The surface that this nanobody covered on 5-hydroxyisourate hydrolase from Candidatus Kentron sp. LFY was built mostly of β-strands, with loops and part of a helix alongside. Nonpolar side chains lay there among arginines and acidic residues. Every structure and every effect on binding described here was computed, not measured.

Target sequence: MMNISVHILDMADGRGATEVPIRLEREISPGQSIVVFVGITLPDGRRMDLLPKKAPMGIYRMIIDSGAYFARRDIVARFPRILITFRADQDVNYHLPVYIGPHAFQTYRGS

Starting nanobody: QVQLVESGGGSVQAGGSLRLSCAASGNTYRIALMGWFRQGPGKEREGVASIVTYFGDTYYTDSVKGRFTISQDNAKNTIYLQMNSLKPEDTAMYFCAGAEYDYLSPLDPAKYKYWGRGTQVTVSS

Co-folded model of the target and the binder:
């Protein structure tokens, strides 16, 4: 079954970035999206099963509130929000590893 | 632990306005979604309005659209419900609630983990 997972890691120590606010949207037409998940990452920086069962294939957008995470550590992040748009067009799990720092971020398709 | 305390309830004549407040304390950054729910006499608790705390999206049940406005002050960990053009059918105990995540069900009370004790709103004709 198609689903989406995320793992957010803190660049400074390589550990999971705990309790990072995330939002997942699905694009339904050009310029129009719906919210399909809101939440926070677990203590290890992960969140599995961001989609309900039978979620449609399409274009999804992950929004990560990196700024809130770093603000709790008294750091002003250069990238307060990170937006990742990706295509979910196969019946597989799409795993998104994301490294965050105050001055950089990196992602790739991990699955 | 998260604690939610409502205030601002009271009695008002139909057509009037009230503003409810809900102050959150404790580990509030665990809350991704906050909302207002109400329970009238002999009825089940129903969702009224909710807000995604980190991202600002708002949701309203149909019967309050255009009359009620949910808002937040994140510096004070507080949400508000501005209730205008009140009707007798808005009479209920109003509860503040919080959730750590949500799947497209922002007004479903079963999805909320943290609850306040409620504040009474009474609208007389």
């Amino acid at each position: 079954m198609m689903n989406i997972s995320v793992h957010i890691l803190d660049m400074a120590d390589g550990r999971g970035a705990t309790e990072v606010p995330i939002r997942l949207e699905r694009e339904i037409s050009p310029g129009q999206s719906i919210v399909v998940f809101v939440g926070i990452t677990l203590p290890d920086g992960r969140r599995m099963d961001l989609l309900p069962k039978k979620a449609p294939m399409g274009i999804y957008r992950m929004i990560i509130d990196s700024g809130a995470y770093f603000a709790r550590r008294d750091i002003v992040a250069r990238f307060p929000r990170i937006l990742i748009t990706f295509r979910a067009d196969q019946d597989v799990n799409y795993h998104l590893p994301v490294y965050i720092g105050p001055h950089a971020f990196q992602t790739y398709r991990g699955s | 632990q998260v604690q939610l305390v409502e205030s601002g309830g009271g009695s008002v004549q139909a057509g009037g306005s009230l503003r409810l407040s809900c102050a959150a304390s404790g580990n509030t950054y665990r809350i991704a979604l906050m909302g207002w729910f109400r329970q009238g006499p002999g009825k089940e608790r129903e969702g009224v309005a909710s807000i995604v705390t980190y991202f600002g999206d708002t949701y309203y049940t149909d019967s309050v659209k255009g009359r009620f406005t949910i808002s937040q002050d994140n510096a004070k960990n507080t949400i508000y419900l501005q209730m205008n053009s009140l009707k007798p059918e808005d009479t209920a105990m109003y509860f503040c609630a919080g959730a750590e995540y949500d799947y497209l069900s922002p007004l479903d009370p079963a999805k909320y983990k943290y609850w306040g004790r409620g504040t009474q709103v009474t609208v007389s004709s």

Residues are numbered sequentially along each chain, without an antibody scheme. In CDR1, binder Tyr29 rested on target Arg72, and binder Arg30 formed a salt bridge with target Glu19. CDR2 covered the target around Pro21 and Arg23. CDR3 ran along the target strand from Val35 to Val38 and reached the loop from Asp49 to Pro52.

The first mutant combined F55W, D57W, D102E and Y103L, and it came out far behind the start in the prediction. Binder Phe55 had nestled among target residues including Pro21, Ile22 and Ile63, while binder Asp57 had paired with target Arg23. The tryptophans added bulk and removed that charge pair, but the mutant could not be placed reliably on the target, and no one mutation could be blamed.

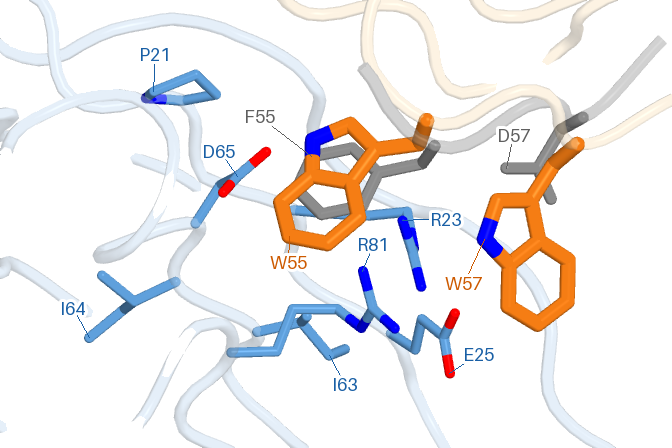
F55W and D57W near target Pro21, Arg23 and Ile63, with old side chains in gray, new ones in orange and target residues in blue. The close-ups each come from a single predicted structure, whose polar contacts are dashed; the text goes by what most predictions agree on, which may be fewer bonds.

V52L, in CDR2, made the modelled interaction much stronger and gave the best design so far. Like the valine, leucine lay against target Val38, and binder Phe55 now touched that residue too. The longer side chain probably filled the space around this nonpolar spot more completely.

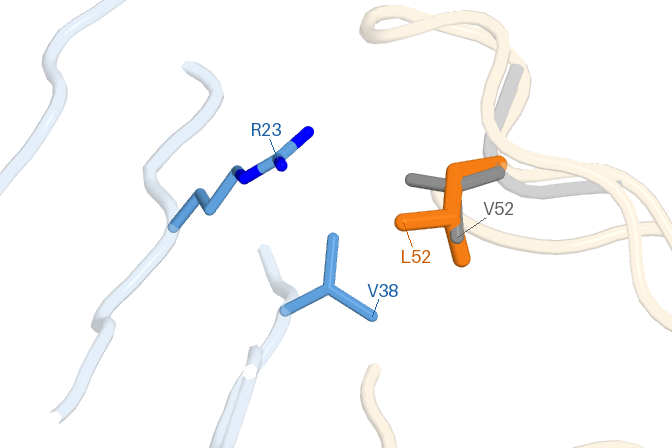
V52L beside target Arg23 and Val38.

When R30K, F55Y, D57P and Y103E were added to that design, computed binding went down sharply, and no dependable complex emerged. Proline could not replace the salt bridge from binder Asp57 to target Arg23. Glutamate was also likely a poor substitute for binder Tyr103, whose ring had lain against target Phe37, Leu50, Leu51 and Pro52.

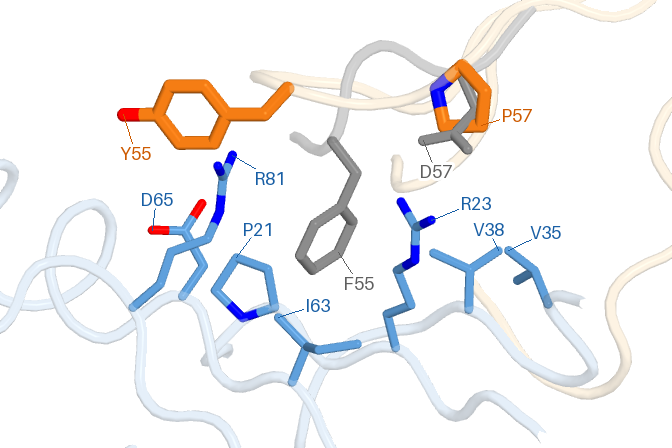
F55Y and D57P, laid onto the earlier design's pose, near target Pro21, Arg23 and Val38.

A mutant carrying Y54V, Y59Q, D102Y and L104I fell far behind in the prediction. Binder Tyr54 had covered target Pro21 and Ala68, and binder Leu104 had met target Val35 and Val36. Shrinking the first or reshaping the second may have spoiled the fit, but the new geometry was too uncertain to tell.

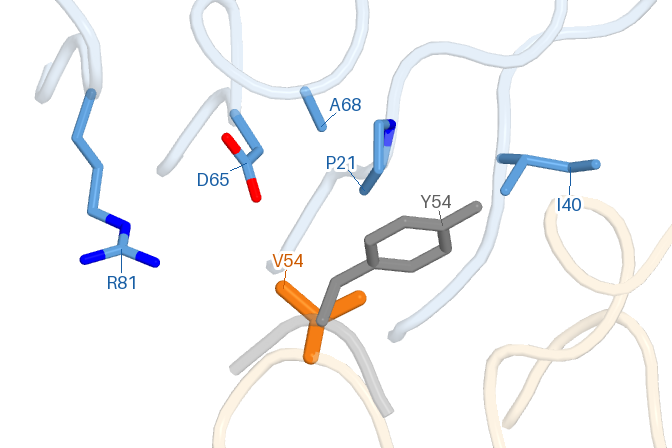
Y54V near target Pro21, Ala68 and Arg81.

With Y29K, L52I, Y54H and Y103R, the modelled interaction got weaker. Binder Lys29 gained a salt bridge to target Glu19, but binder His54 no longer reached target Ala68. Binder Arg103 kept the tyrosine's hydrogen bond to the backbone of target Asp49 while losing target Leu50 and Leu51. The new charge pair apparently did not repay the lost packing.

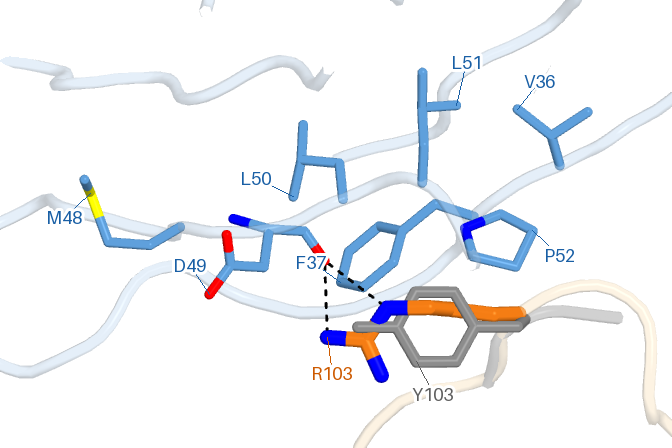
Y103R beside target Phe37 and the loop from Asp49 to Pro52.

The single CDR3 mutation P106L sent computed binding down. Neither residue made a lasting contact with the target, so the contacts did not explain the result. Proline restricts the backbone and may have helped to hold the loop in shape.

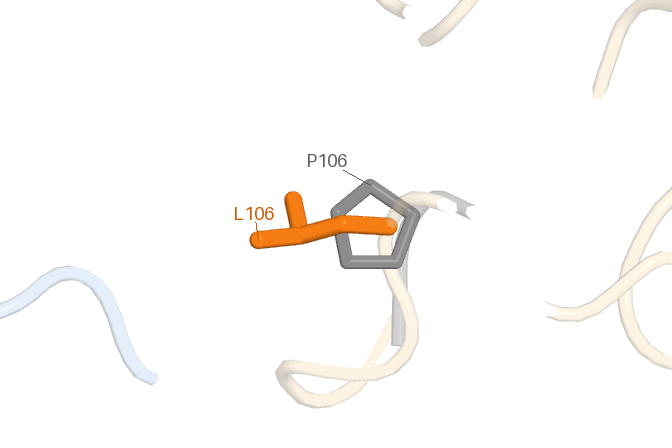
P106L, with no target residue close enough to be drawn.

D102F, also in CDR3, left the modelled interaction much weaker. The phenylalanine kept the main-chain hydrogen bond to target Val38 and added packing against target Val35 and Val38. Elsewhere, however, binder Tyr29, Ala32 and Tyr101 lost touch with target Arg72, Gly39 and Arg47, respectively. In this setting, making room for the ring seemed to shift the rest of the binder.

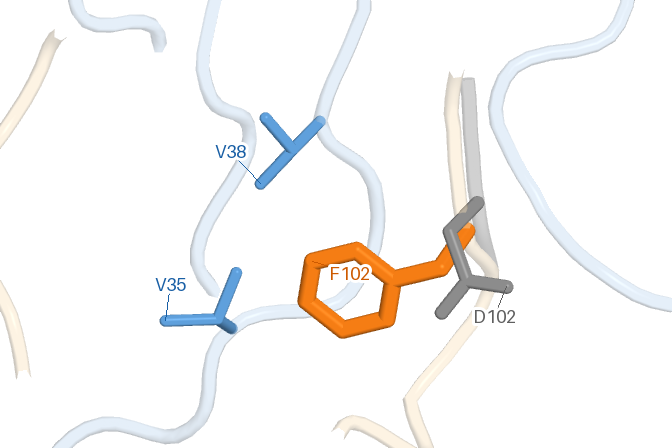
D102F beside target Val35 and Val38.

Y54Q, Y59D and Y103V were tried together on the Leu52 design, and computed binding dropped steeply, with no trustworthy placement on the target. Binder Tyr59 had only brushed target Val35, so the loss of the more closely packed rings at binder positions 54 and 103 was a plausible cause.

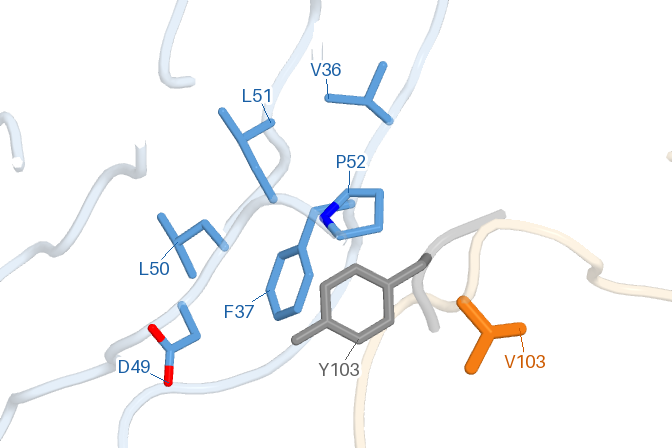
Y103V, laid onto the earlier design's pose, near target Phe37, Leu50 and Pro52.

The combination of L52E, D57Q, D102F and Y103I came out ahead in the prediction and became the best design so far. Binder Glu52 took over the salt bridge to target Arg23 from position 57 while still leaning on target Val38, as suits a side chain with a nonpolar stem and a charged tip. Binder Ile103 held target Phe37 and Pro52 but released target Asp49, Leu50 and Leu51, and binder Leu104 gained a main-chain hydrogen bond to target Val36. Binder Phe102 made the same contacts as when introduced alone, so its changed surroundings, perhaps the smaller neighbor, may have made it tolerable.

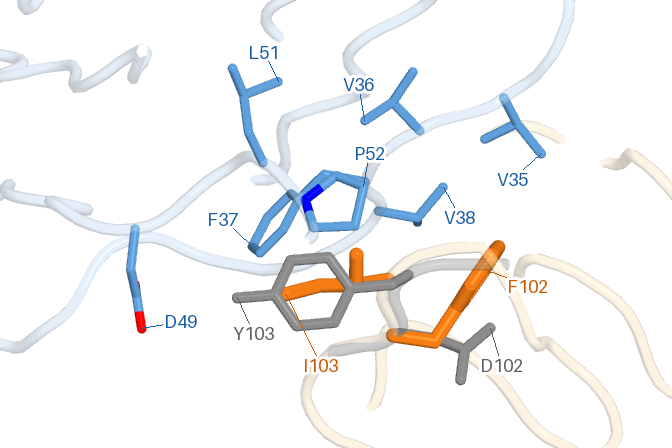
Y103I and D102F near target Val35, Phe37, Val38 and Pro52.

R30K, in CDR1, left computed binding about the same. Binder Arg30 had paired with target Glu19 and rested on target Ile40, whereas lysine only grazed them. Those contacts seemed to contribute little overall, and the arginine was kept.

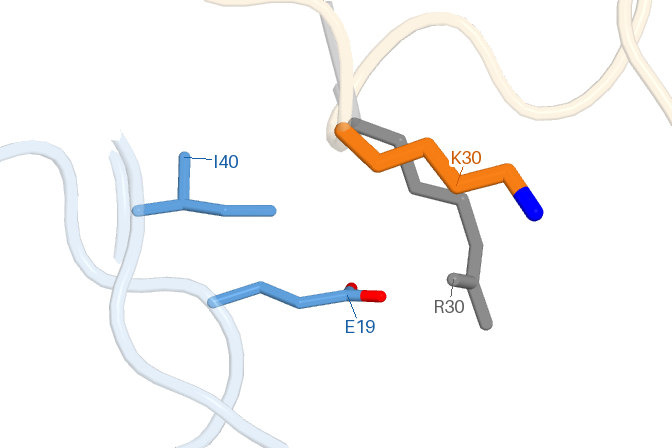
R30K near target Glu19 and Ile40.

Y29R, F102V and L104G made the modelled interaction stronger, and this mutant became the best design so far. Binder Val102 and Gly104 gave up side-chain packing but kept their main-chain hydrogen bonds to target Val38 and Val36. Binder Leu33 and Pro106 now reached target Val38 and Val35, suggesting that a slimmer CDR3 settled closer to the strand. Binder Arg29 lay against target Arg72 despite their like charges, and its own effect was not isolated.

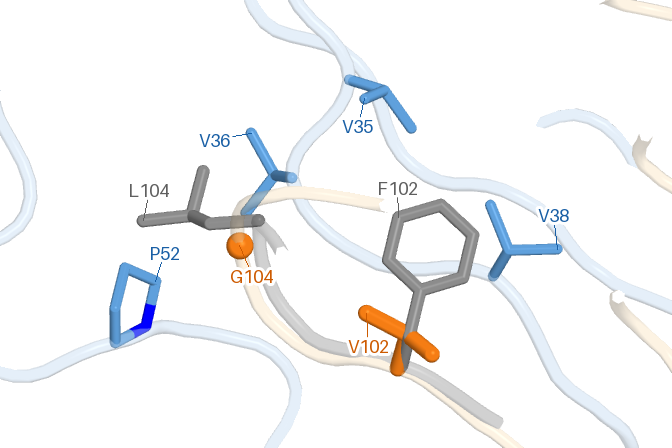
F102V and L104G near target Val35, Val36, Val38 and Pro52.

Restoring starting residues through R29Y, E52V, V102D and I103Y sent computed binding far down. Binder Tyr103 regained its hydrogen bond to the backbone of target Asp49, but target Arg23 lost its salt bridge to binder Glu52 and its hydrogen bond to binder Tyr59. A new hydrogen bond from binder Gln57 to that arginine apparently did not compensate.

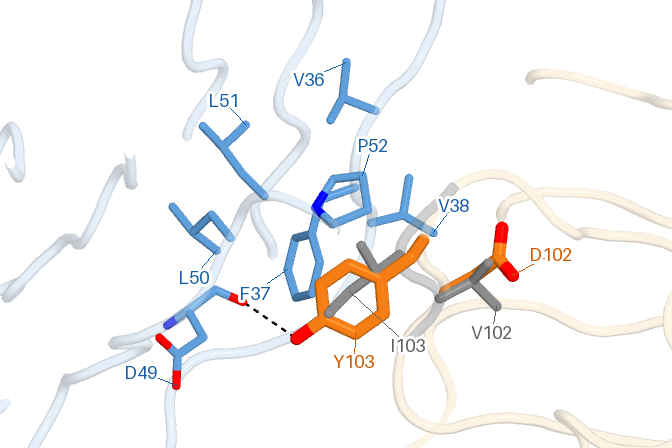
I103Y and V102D near target Phe37, Val38 and Asp49.

Y101F came out about level in the prediction and was not carried forward. Either ring lay against target Phe37 and Arg47, so the hydroxyl appeared dispensable.

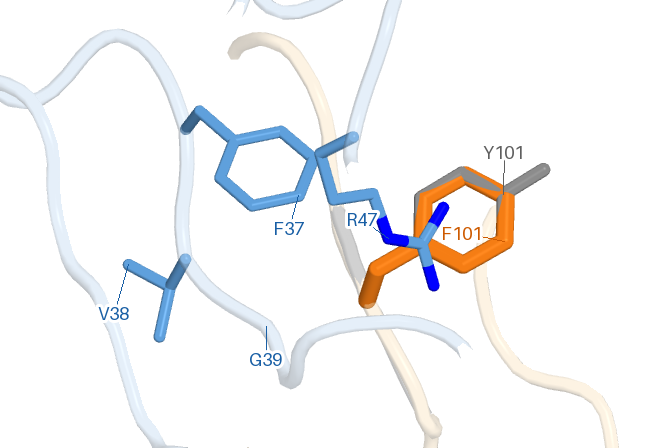
Y101F beside target Phe37 and Arg47.

A32F, E52V, A99G and V102D together weakened the modelled interaction greatly, leaving no reliable complex. Binder Ala32 had sat against target Gly39, where a phenyl ring may not have fitted, and the acidic partner of target Arg23 was gone as well.

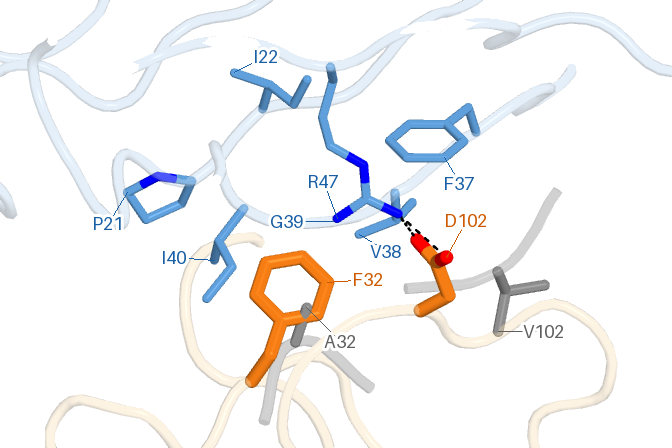
A32F and V102D near target Val38, Gly39 and Ile40.

The mutant with F55D, Y59I and G104A came out far behind in the prediction, and its position on the target was unresolved. Aspartate put a charge where binder Phe55 had met the target's nonpolar Pro21, Ile22 and Ile63 and its acidic Asp65. That was a likely penalty, though isoleucine also removed the hydrogen bond from binder Tyr59 to target Arg23.

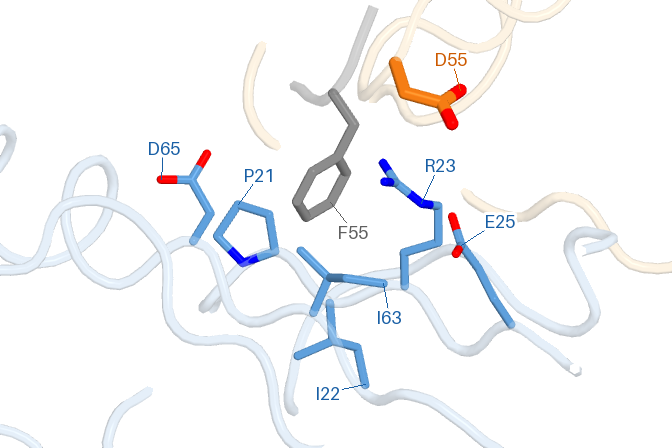
F55D near target Pro21, Ile22, Ile63 and Asp65.

With I103T, computed binding hardly moved. Threonine kept the contact with target Pro52 and lost the one with target Phe37, which suggested that this design depended little on bulk here. Isoleucine stayed.

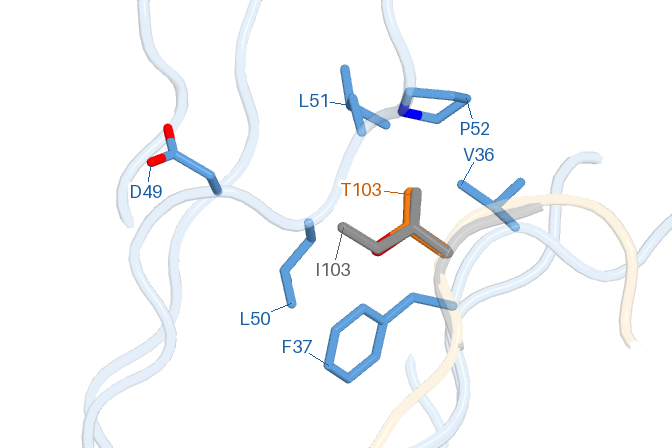
I103T near target Phe37 and Pro52.

With E52D, Y54F, Y101F and I103F, the modelled interaction became much weaker. The shorter binder Asp52 still paired with target Arg23 but no longer reached target Val38. Binder Phe54, Phe101 and Ala32 lacked the earlier contacts with target Ala68, Arg47 and Gly39, respectively. Each change was chemically modest, yet together they seemed to unseat the binder.

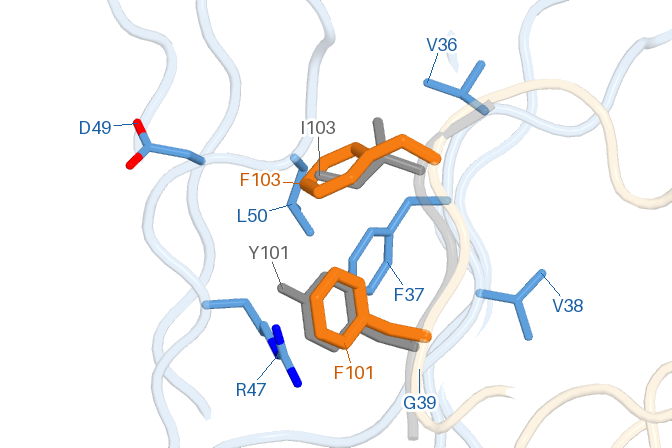
I103F and Y101F near target Phe37, Arg47, Asp49 and Leu50.

V102D alone came out behind in the prediction. Its main-chain hydrogen bond to target Val38 survived, but binder Gly104 and Tyr59 lost their hydrogen bonds to target Val36 and Arg23, and binder Leu33 left target Val38. A carboxylate probably sat less easily than valine against this nonpolar strand.

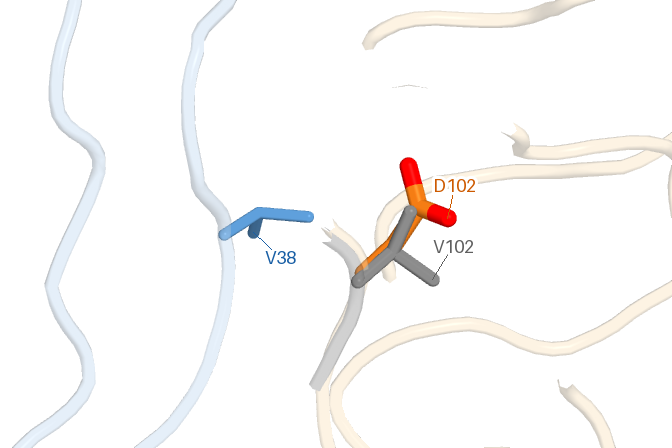
V102D beside target Val38.

E52K drove computed binding sharply down, and no credible bound arrangement was found. Reversing the charge removed the salt bridge to target Arg23 and presumably replaced it with repulsion.

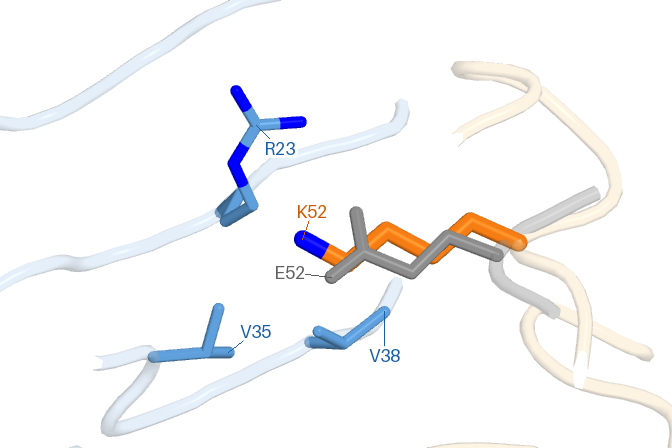
E52K near target Arg23, Val35 and Val38.

The best design overall carried Y29R, V52E, D57Q, D102V, Y103I and L104G relative to the start, and it came out far ahead of that nanobody in the prediction, with a confidently modelled interface.

Final sequence: QVQLVESGGGSVQAGGSLRLSCAASGNTRRIALMGWFRQGPGKEREGVASIETYFGQTYYTDSVKGRFTISQDNAKNTIYLQMNSLKPEDTAMYFCAGAEYVIGSPLDPAKYKYWGRGTQVTVSS

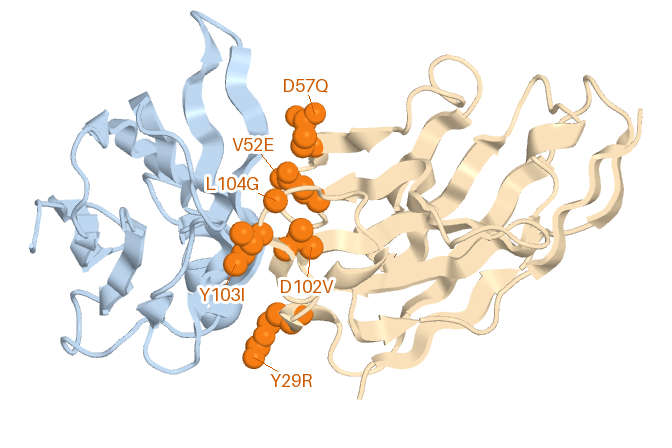
The whole final complex, with the target in pale blue, the binder in pale orange and side chains that differ from the start as orange spheres.

The predictions favored a binder that engaged target Arg23 and Val38 together. Glutamate at binder position 52 did both, with binder Tyr59 also bonding to the arginine, and leucine had served better than valine at position 52 while binder Asp57 supplied the charge. In CDR3, they favored main-chain pairing with target Val36 and Val38, carried by a compact, uncharged residue at binder position 102 and, in the best design, glycine at 104. Aromatic residues at binder positions 54, 55 and 101 and a small one at 32 remained in every improved design, although their need was never tested singly. Lysine at binder position 30, phenylalanine at 101 and threonine at 103 were each tolerated. The predictions argued against a positive charge at binder position 52, aspartate at 102, phenylalanine at 102 beside Tyr103, and leucine in place of Pro106.